Designing a Minibinder for a Cutibacterium avidum Protein

The target is a Cutibacterium avidum protein annotated as a Tat pathway signal sequence, possibly just one domain of it.

Target sequence: MSVRHPAEWVEKPSHSKVFTKMFTDETGWMYIAGDYSDNTDPVLVHNRLEVRMTGNVDGFEAKGWDEITVKGAGEAVKCPFVFNREGKRAYGWWLIASLPAPIGGTSVVSINLLTEDTDFVDKVIPTMELHDQ

Starting design, a 70-residue minibinder: RPRYPDFTPGSAAEVIAVAARYLSARELEELLDEVEDFEDDDMFPISKRSPADRLYRGFLVFLKLQDRRR

Here is the predicted structure of the unmutated complex.
């Protein structure tokens, strides 16, 4: 899969086994998992992420999901959420997209911002593309 | 008739015992994988709640999401 980030954002090592790439300018973060799950339903992937984060992250609250279009995807969702980081409110989105059957497989892009900048997220979505290889 | 358990967990083992009454073995394994394999990092610092409380919160959400299946 491919996705674009701002040119001034720098790739840094990710310590996540799942989100293996990370880009940041220290005010926003983009984490990428190109092979997150074999599941072909992005809503089920969202649900597992909600369980994970609600148990482990202070102030975490999932805000549901909306269907989106991602190039090469059969189904995709945008999943806004909020959480507390260092005593301050932070804003997040999972962009979850699945290759259509029979290929299958689901990718996740996690975007975290210090402000609720939905316009930034809406500009990222058209740059996201799944590849069947 | 309550759909969700309501108790104060004393240990992770107590939460697992209760969760096993609502979840299949596969579902319980899935819950544990999501909650207990979480790694602390700079963006998502792990909560300071007890391991039992973290697992209980994940379990309640897991049950909620099953009831809202598509």

The binder's second and third helices lie against the target's helical stretch from Asn47 to Asn56. The loop between them sets Met43 and Phe44 on aromatic residues in the target's strands. All structures here are computed, and each effect comes from comparing predictions, with nothing measured. Each round applies swaps to the template, the best binder so far.

1. Problem: Binder Leu31 grazes target Val51, while Glu34 forms salt bridges with target Arg48 and Arg52. Suppose Leu31Ile/Glu34Arg were introduced. What would happen to predicted binding? Solution: It would probably weaken. Ile31 has no steady contact, and Arg34 loses both bridges and sits near the like charge of target Arg48. Repulsion is a plausible cause, though neither swap is tested alone.

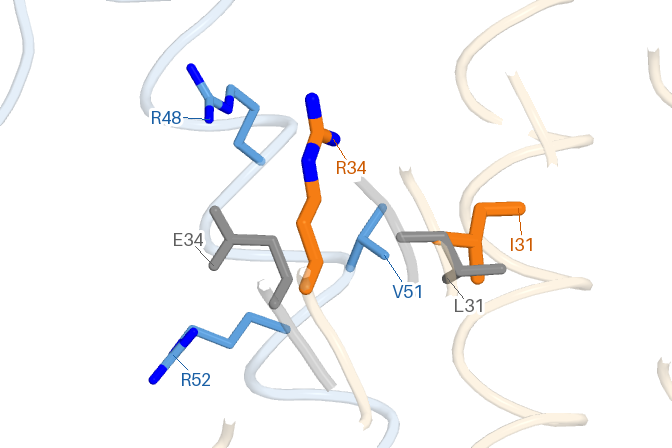
Leu31Ile/Glu34Arg beside target Arg48, Val51 and Arg52, with old side chains gray, new ones orange and target residues blue. Throughout, dashed lines are the polar contacts of just the one model drawn; only those that persist from model to model count as bonds in the text.

2. Problem: Binder Glu34 pairs with those two arginines, and Arg70 rests on target Val43. What verdict would you give Glu34Arg/Arg70Glu? Solution: Unfavourable; predicted binding goes down. The variant cannot be placed reliably on the target, so its contacts are unknown. Glu34Arg is shared with the previous round, making it the natural suspect.

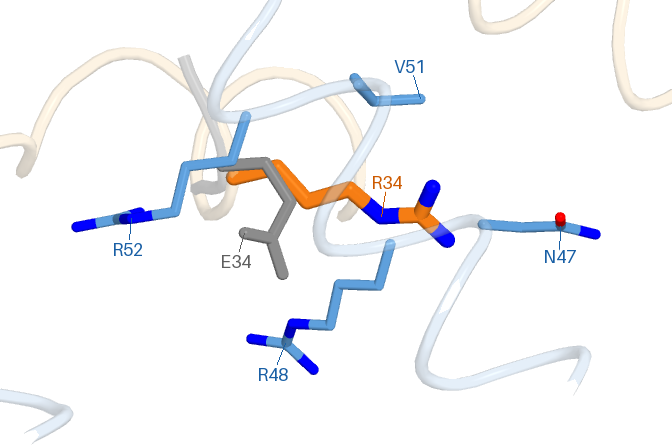
Glu34Arg near target Asn47, Arg48, Val51 and Arg52.

3. Problem: Binder Met43 touches target Trp29, Tyr31 and Asn112; Val61 touches target Glu50, Val51 and Thr54. Sort Met43Val/Val61Ala into one of three bins: stronger, weaker or no change. Solution: A stronger binder is predicted, and it becomes the template. Binder Val43 keeps methionine's partners and adds target Phe83. Ala61 lets go of target Glu50, as does binder Lys64. Smaller side chains may seat the binder more snugly, but the credit cannot be divided.

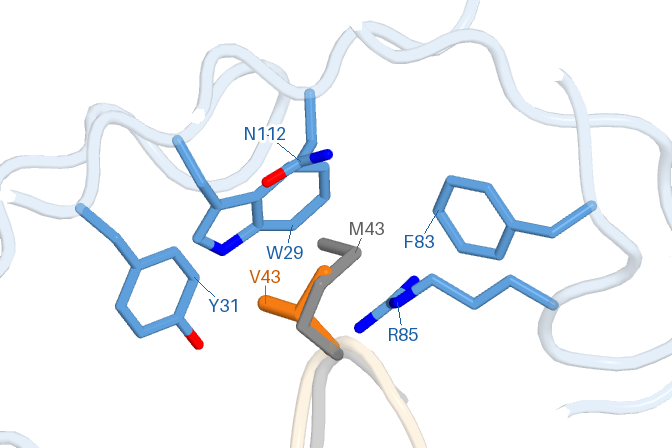
Met43Val among target Trp29, Tyr31, Phe83 and Asn112.

4. Problem: Binder Arg54 lies against target Gly55 and hydrogen-bonds to target Asn56. Would Arg54His be predicted to bind less well than the template? Solution: Yes, weaker binding is predicted. His54 still touches the glycine but loses the hydrogen bond, probably because it lacks arginine's reach.

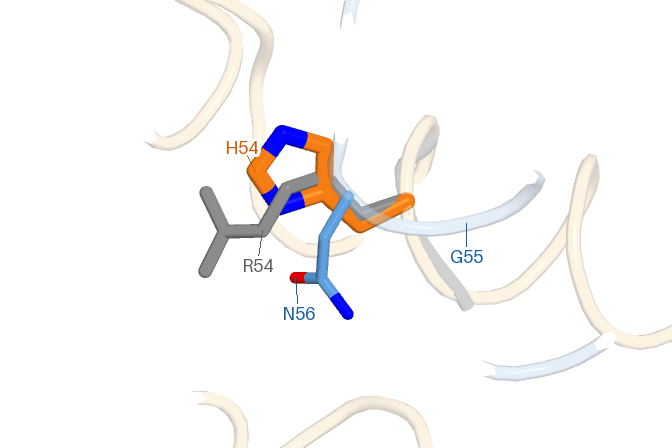
Arg54His beside target Gly55 and Asn56.

5. Problem: Binder Ala12 and Glu36 have no steady target contact, and Leu65 leans on target Asn47 and Glu50. What would you expect from Ala12Leu/Glu36Arg/Leu65Ile? Solution: Stronger binding is expected, and all three swaps join the template. Ile65 keeps the same partners, the other two stay off the interface, and binder Phe38 regains contact with target Met53. These small changes neither explain the gain clearly nor single out a swap.

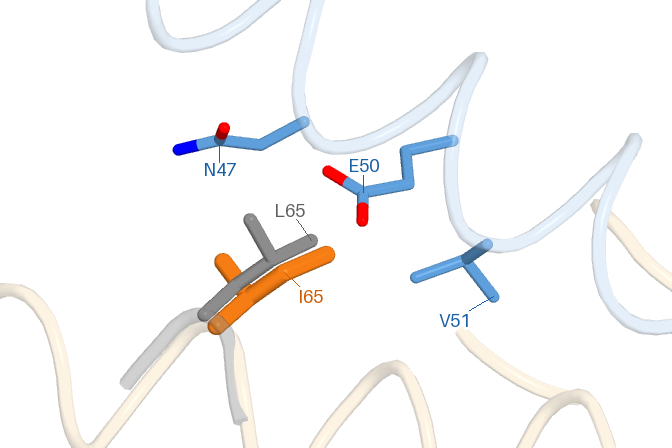
Leu65Ile near target Asn47, Glu50 and Val51.

6. Problem: Binder Ser47 makes a backbone-to-backbone hydrogen bond with target Asn56 and another hydrogen bond to target Asp58. If Ser47Ile were made, would you call the result stronger or weaker? Solution: Much weaker, by prediction. Ile47 keeps the backbone bond but merely presses against target Asp58, having no hydroxyl to offer. Binder Val35 and Arg54 also lose their bonds to target Asn56, suggesting that the added bulk disturbs the surrounding polar network.

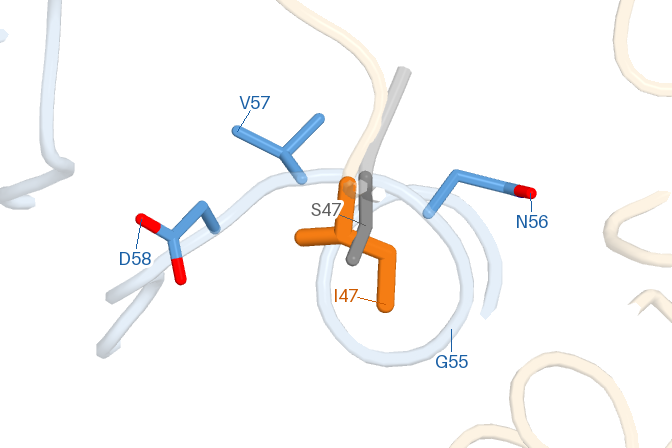
Ser47Ile beside target Asn56, Val57 and Asp58.

7. Problem: Binder Glu39 forms a salt bridge with target Lys17. Suppose Glu39Asp were introduced. What would happen to predicted binding? Solution: It would likely improve, and Asp39 enters the template. It hydrogen-bonds to target Ser16 and the backbone of target Lys17, and forms a salt bridge with target Arg52. Binder Asp40 also engages that serine and arginine, and Glu34 bonds to target Tyr36, though Glu30 loses a bridge to target Arg48. The shorter acid seems to draw the loop into a richer network.

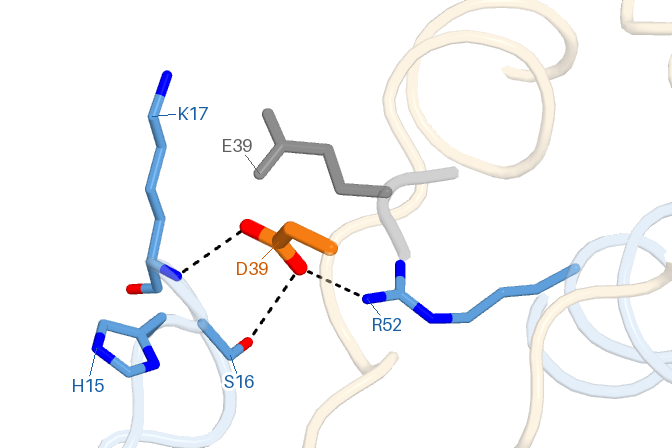
Glu39Asp near target Ser16, Lys17 and Arg52.

8. Problem: Binder Phe7, in an early loop, has no steady target contact. What verdict would you give Phe7Lys? Solution: Unfavourable; computed binding drops. Lys7 also stays off the target. Some distant contacts shift, including the loss of binder Arg68's bond to target Asn47, but they offer no clear explanation. Perhaps the phenylalanine supports the binder's own fold.

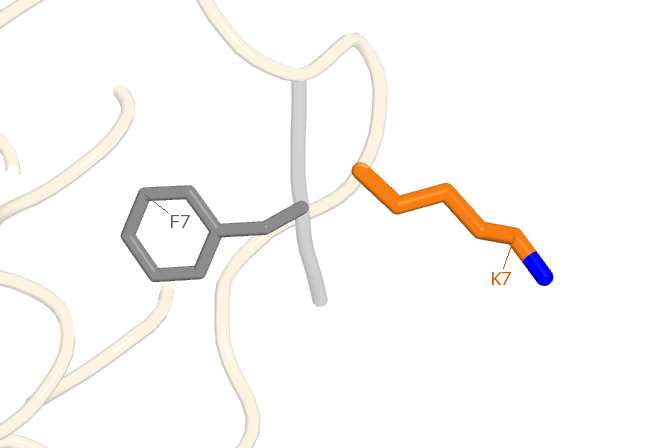
Phe7Lys, with no target residue close enough to be drawn.

9. Problem: Binder Phe62, in the third helix, packs against target Val51. Sort Phe62Ala as stronger, weaker or no change. Solution: A weaker binder is predicted. Ala62 hardly reaches the valine. Binder Ala61 picks up contact with it, but a methyl group apparently cannot replace the ring's broad hydrophobic cover.

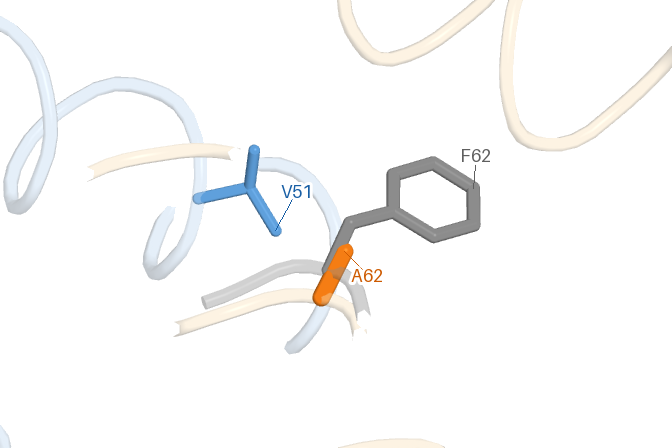
Phe62Ala opposite target Val51.

10. Problem: Binder Phe62 covers target Val51, while Gln66 has no steady partner on the target. Would Phe62Ala/Gln66Ala be predicted to bind less well than the template? Solution: Yes, the prediction is for weaker binding. Ala62 again only brushes the valine, Ala66 adds no contact, and binder Arg68 loses its bond to target Asn47. The missing ring is probably reason enough.

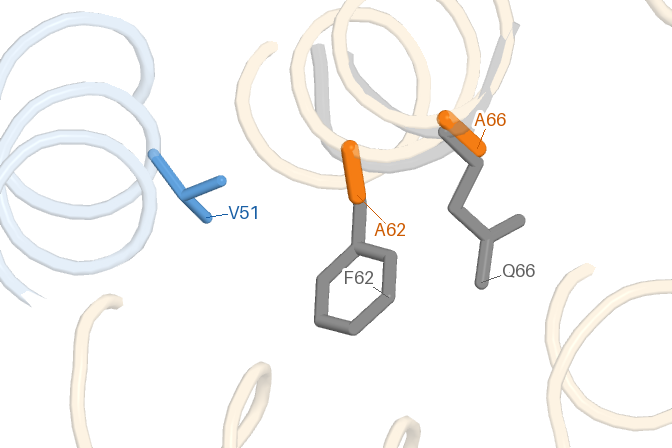
Phe62Ala/Gln66Ala, with target Val51.

11. Problem: Binder Val15 makes no steady target contact, and Arg69 only skims target Leu44 and Asn47. What would you expect from Val15Ala/Arg69Ala? Solution: Weaker binding is expected. Neither alanine holds on to the target. So little contact is lost that the cause is unclear; looser packing within the binder is one possibility.

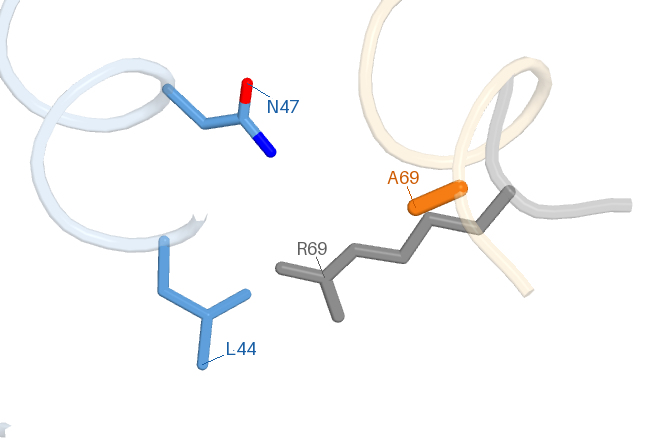
Arg69Ala near target Leu44 and Asn47.

12. Problem: Binder Asp42 hydrogen-bonds to both the side chain and backbone of target His15. Lys48 grazes target Asp58, and Arg57 grazes target Thr54 and Gly55. Would you call Asp42Asn/Lys48Arg/Arg57Tyr stronger or weaker? Solution: Far weaker, as modelled. Asn42 touches the histidine without hydrogen-bonding to it, the binder's new Arg48 has no steady contact, and Tyr57 remains marginal. Losing the carboxylate, a strong hydrogen-bond acceptor, may matter most, though that swap is not isolated.

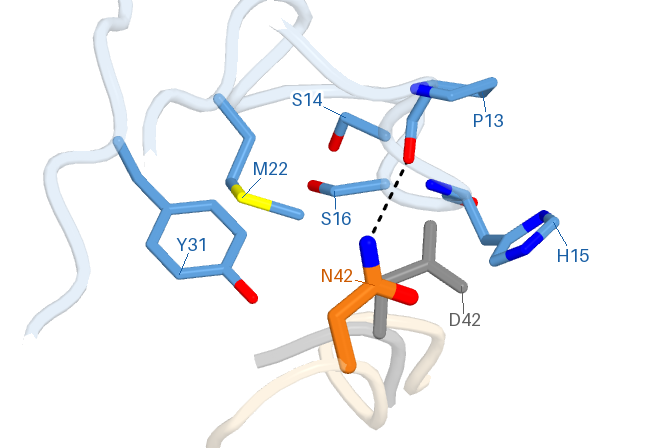
Asp42Asn beside target Ser14, His15 and Ser16.

13. Problem: Binder Val35 touches target Val51 and bonds through its backbone to target Asn56. Phe38 rests on target Arg52 and Asn56, and Ile65 on target Asn47 and Glu50. Suppose Val35His/Phe38His/Ile65Asn were introduced. What would happen? Solution: Predicted binding would fall sharply. Both histidines make only faint contact. Asn65 bonds to the backbone of target Asn47 but leaves target Glu50, and binder Asp39 loses part of its network. Together, the polar replacements appear to sacrifice too much packing along the target helix.

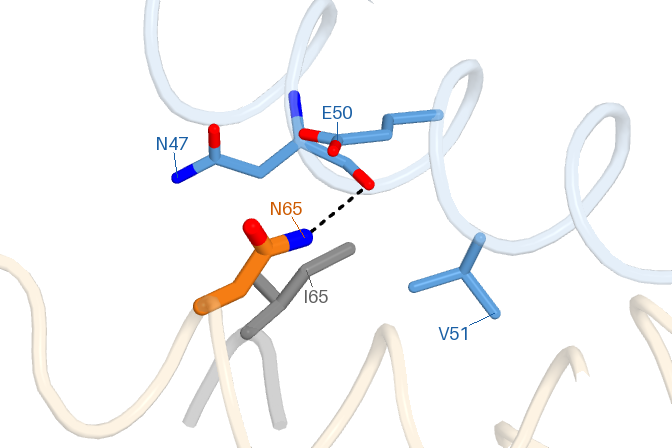
Ile65Asn near target Asn47, Glu50 and Val51.

14. Problem: In the current template, binder Val43 sits on target Met22 and Tyr31, its backbone bonded to target Arg85. What verdict would you give Val43Glu? Solution: Unfavourable; predicted binding declines. Glu43 keeps the tyrosine contact and backbone bond but loses the methionine, and binder Asp39's network thins. A charge is probably costly on this largely hydrophobic patch.

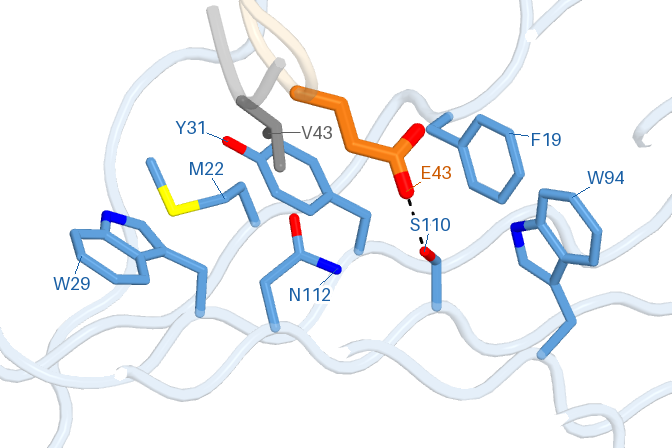
Val43Glu among target Phe19, Met22, Trp29 and Tyr31.

15. Problem: Binder Asp42 grips target His15, while Arg69 lightly touches target Leu44 and Asn47. Sort Asp42Gln/Arg69Tyr as stronger, weaker or no change. Solution: A much weaker binder is predicted. Tyr69 gains a hydrogen bond to target Asn47. Gln42 still bonds to the histidine but no longer to its backbone, and binder Val43 loses its bond to target Arg85. As in round 12, an amide seems a poor substitute for the aspartate, although it again comes with another change.

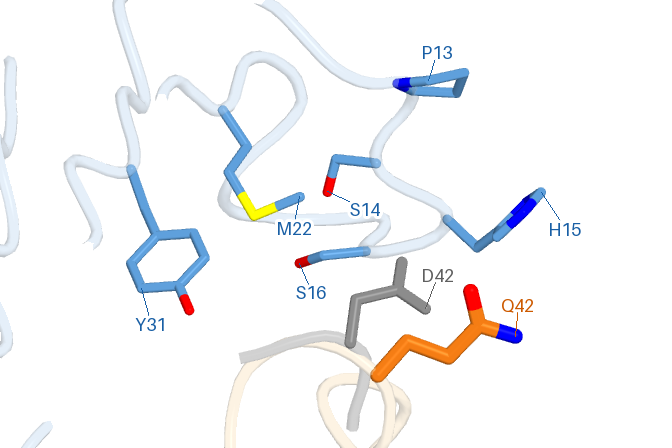
Asp42Gln beside target Ser14, His15 and Ser16.

16. Problem: Neither binder Ala13 nor Phe59 has a steady target contact. Would Ala13Glu/Phe59Leu be predicted to bind less well than the template? Solution: No, comparable binding is predicted, and the template stays. Both new residues remain off the interface, which probably explains the tolerance. Binder Phe44 adds contact with target Tyr31, to no evident benefit.

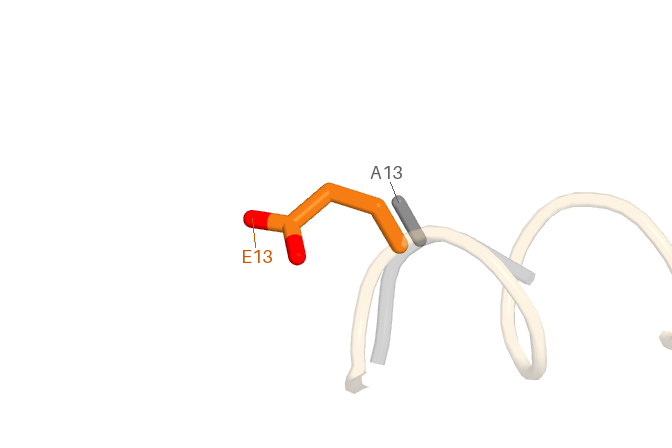
Ala13Glu, with no target residue near enough to appear.

The best design is the template from round 7, carrying Ala12Leu/Glu36Arg/Glu39Asp/Met43Val/Val61Ala/Leu65Ile. Its modelled interface is confident, and it is predicted to bind far better than the start.

Final design: RPRYPDFTPGSLAEVIAVAARYLSARELEELLDEVRDFDDDDVFPISKRSPADRLYRGFLAFLKIQDRRR

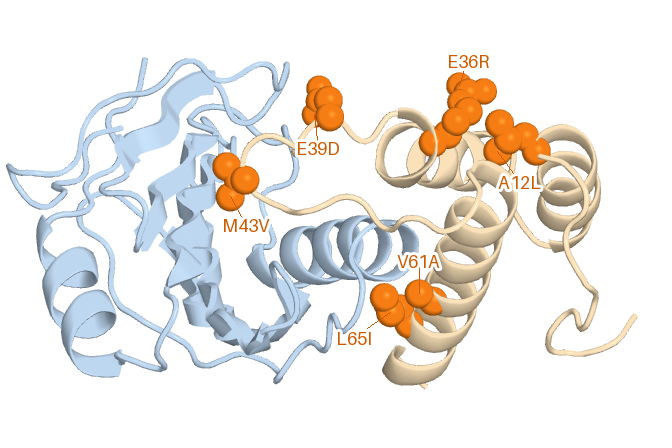
The whole final complex, with the target pale blue, the binder pale orange and side chains that differ from the start as orange spheres.

What does this target want from a binder? The predictions favour acids facing its basic and polar residues: Glu34 against target Arg48 and Arg52, Asp39 and Asp40 against target Ser16 and Arg52, and Asp42 against target His15. Around target Asn56 and Asp58, they favour a small hydroxyl at binder position 47 and a long hydrogen-bond donor at 54.

They also favour hydrophobic packing: binder Val43 on the target's strands, Phe62 over target Val51 and, on evidence from grouped swaps, Val35, Phe38, Ala61 and Ile65 along the target helix. Binder Phe44 is never varied, but lies among target Met53, Val57, Phe81 and Phe83.

The predictions discourage a positive charge at binder position 34, amides at 42, an acid at 43, hydrophobic bulk at 47, and shrinking 54 or 62. Even positions away from the target deserve care, as Phe7Lys suggests.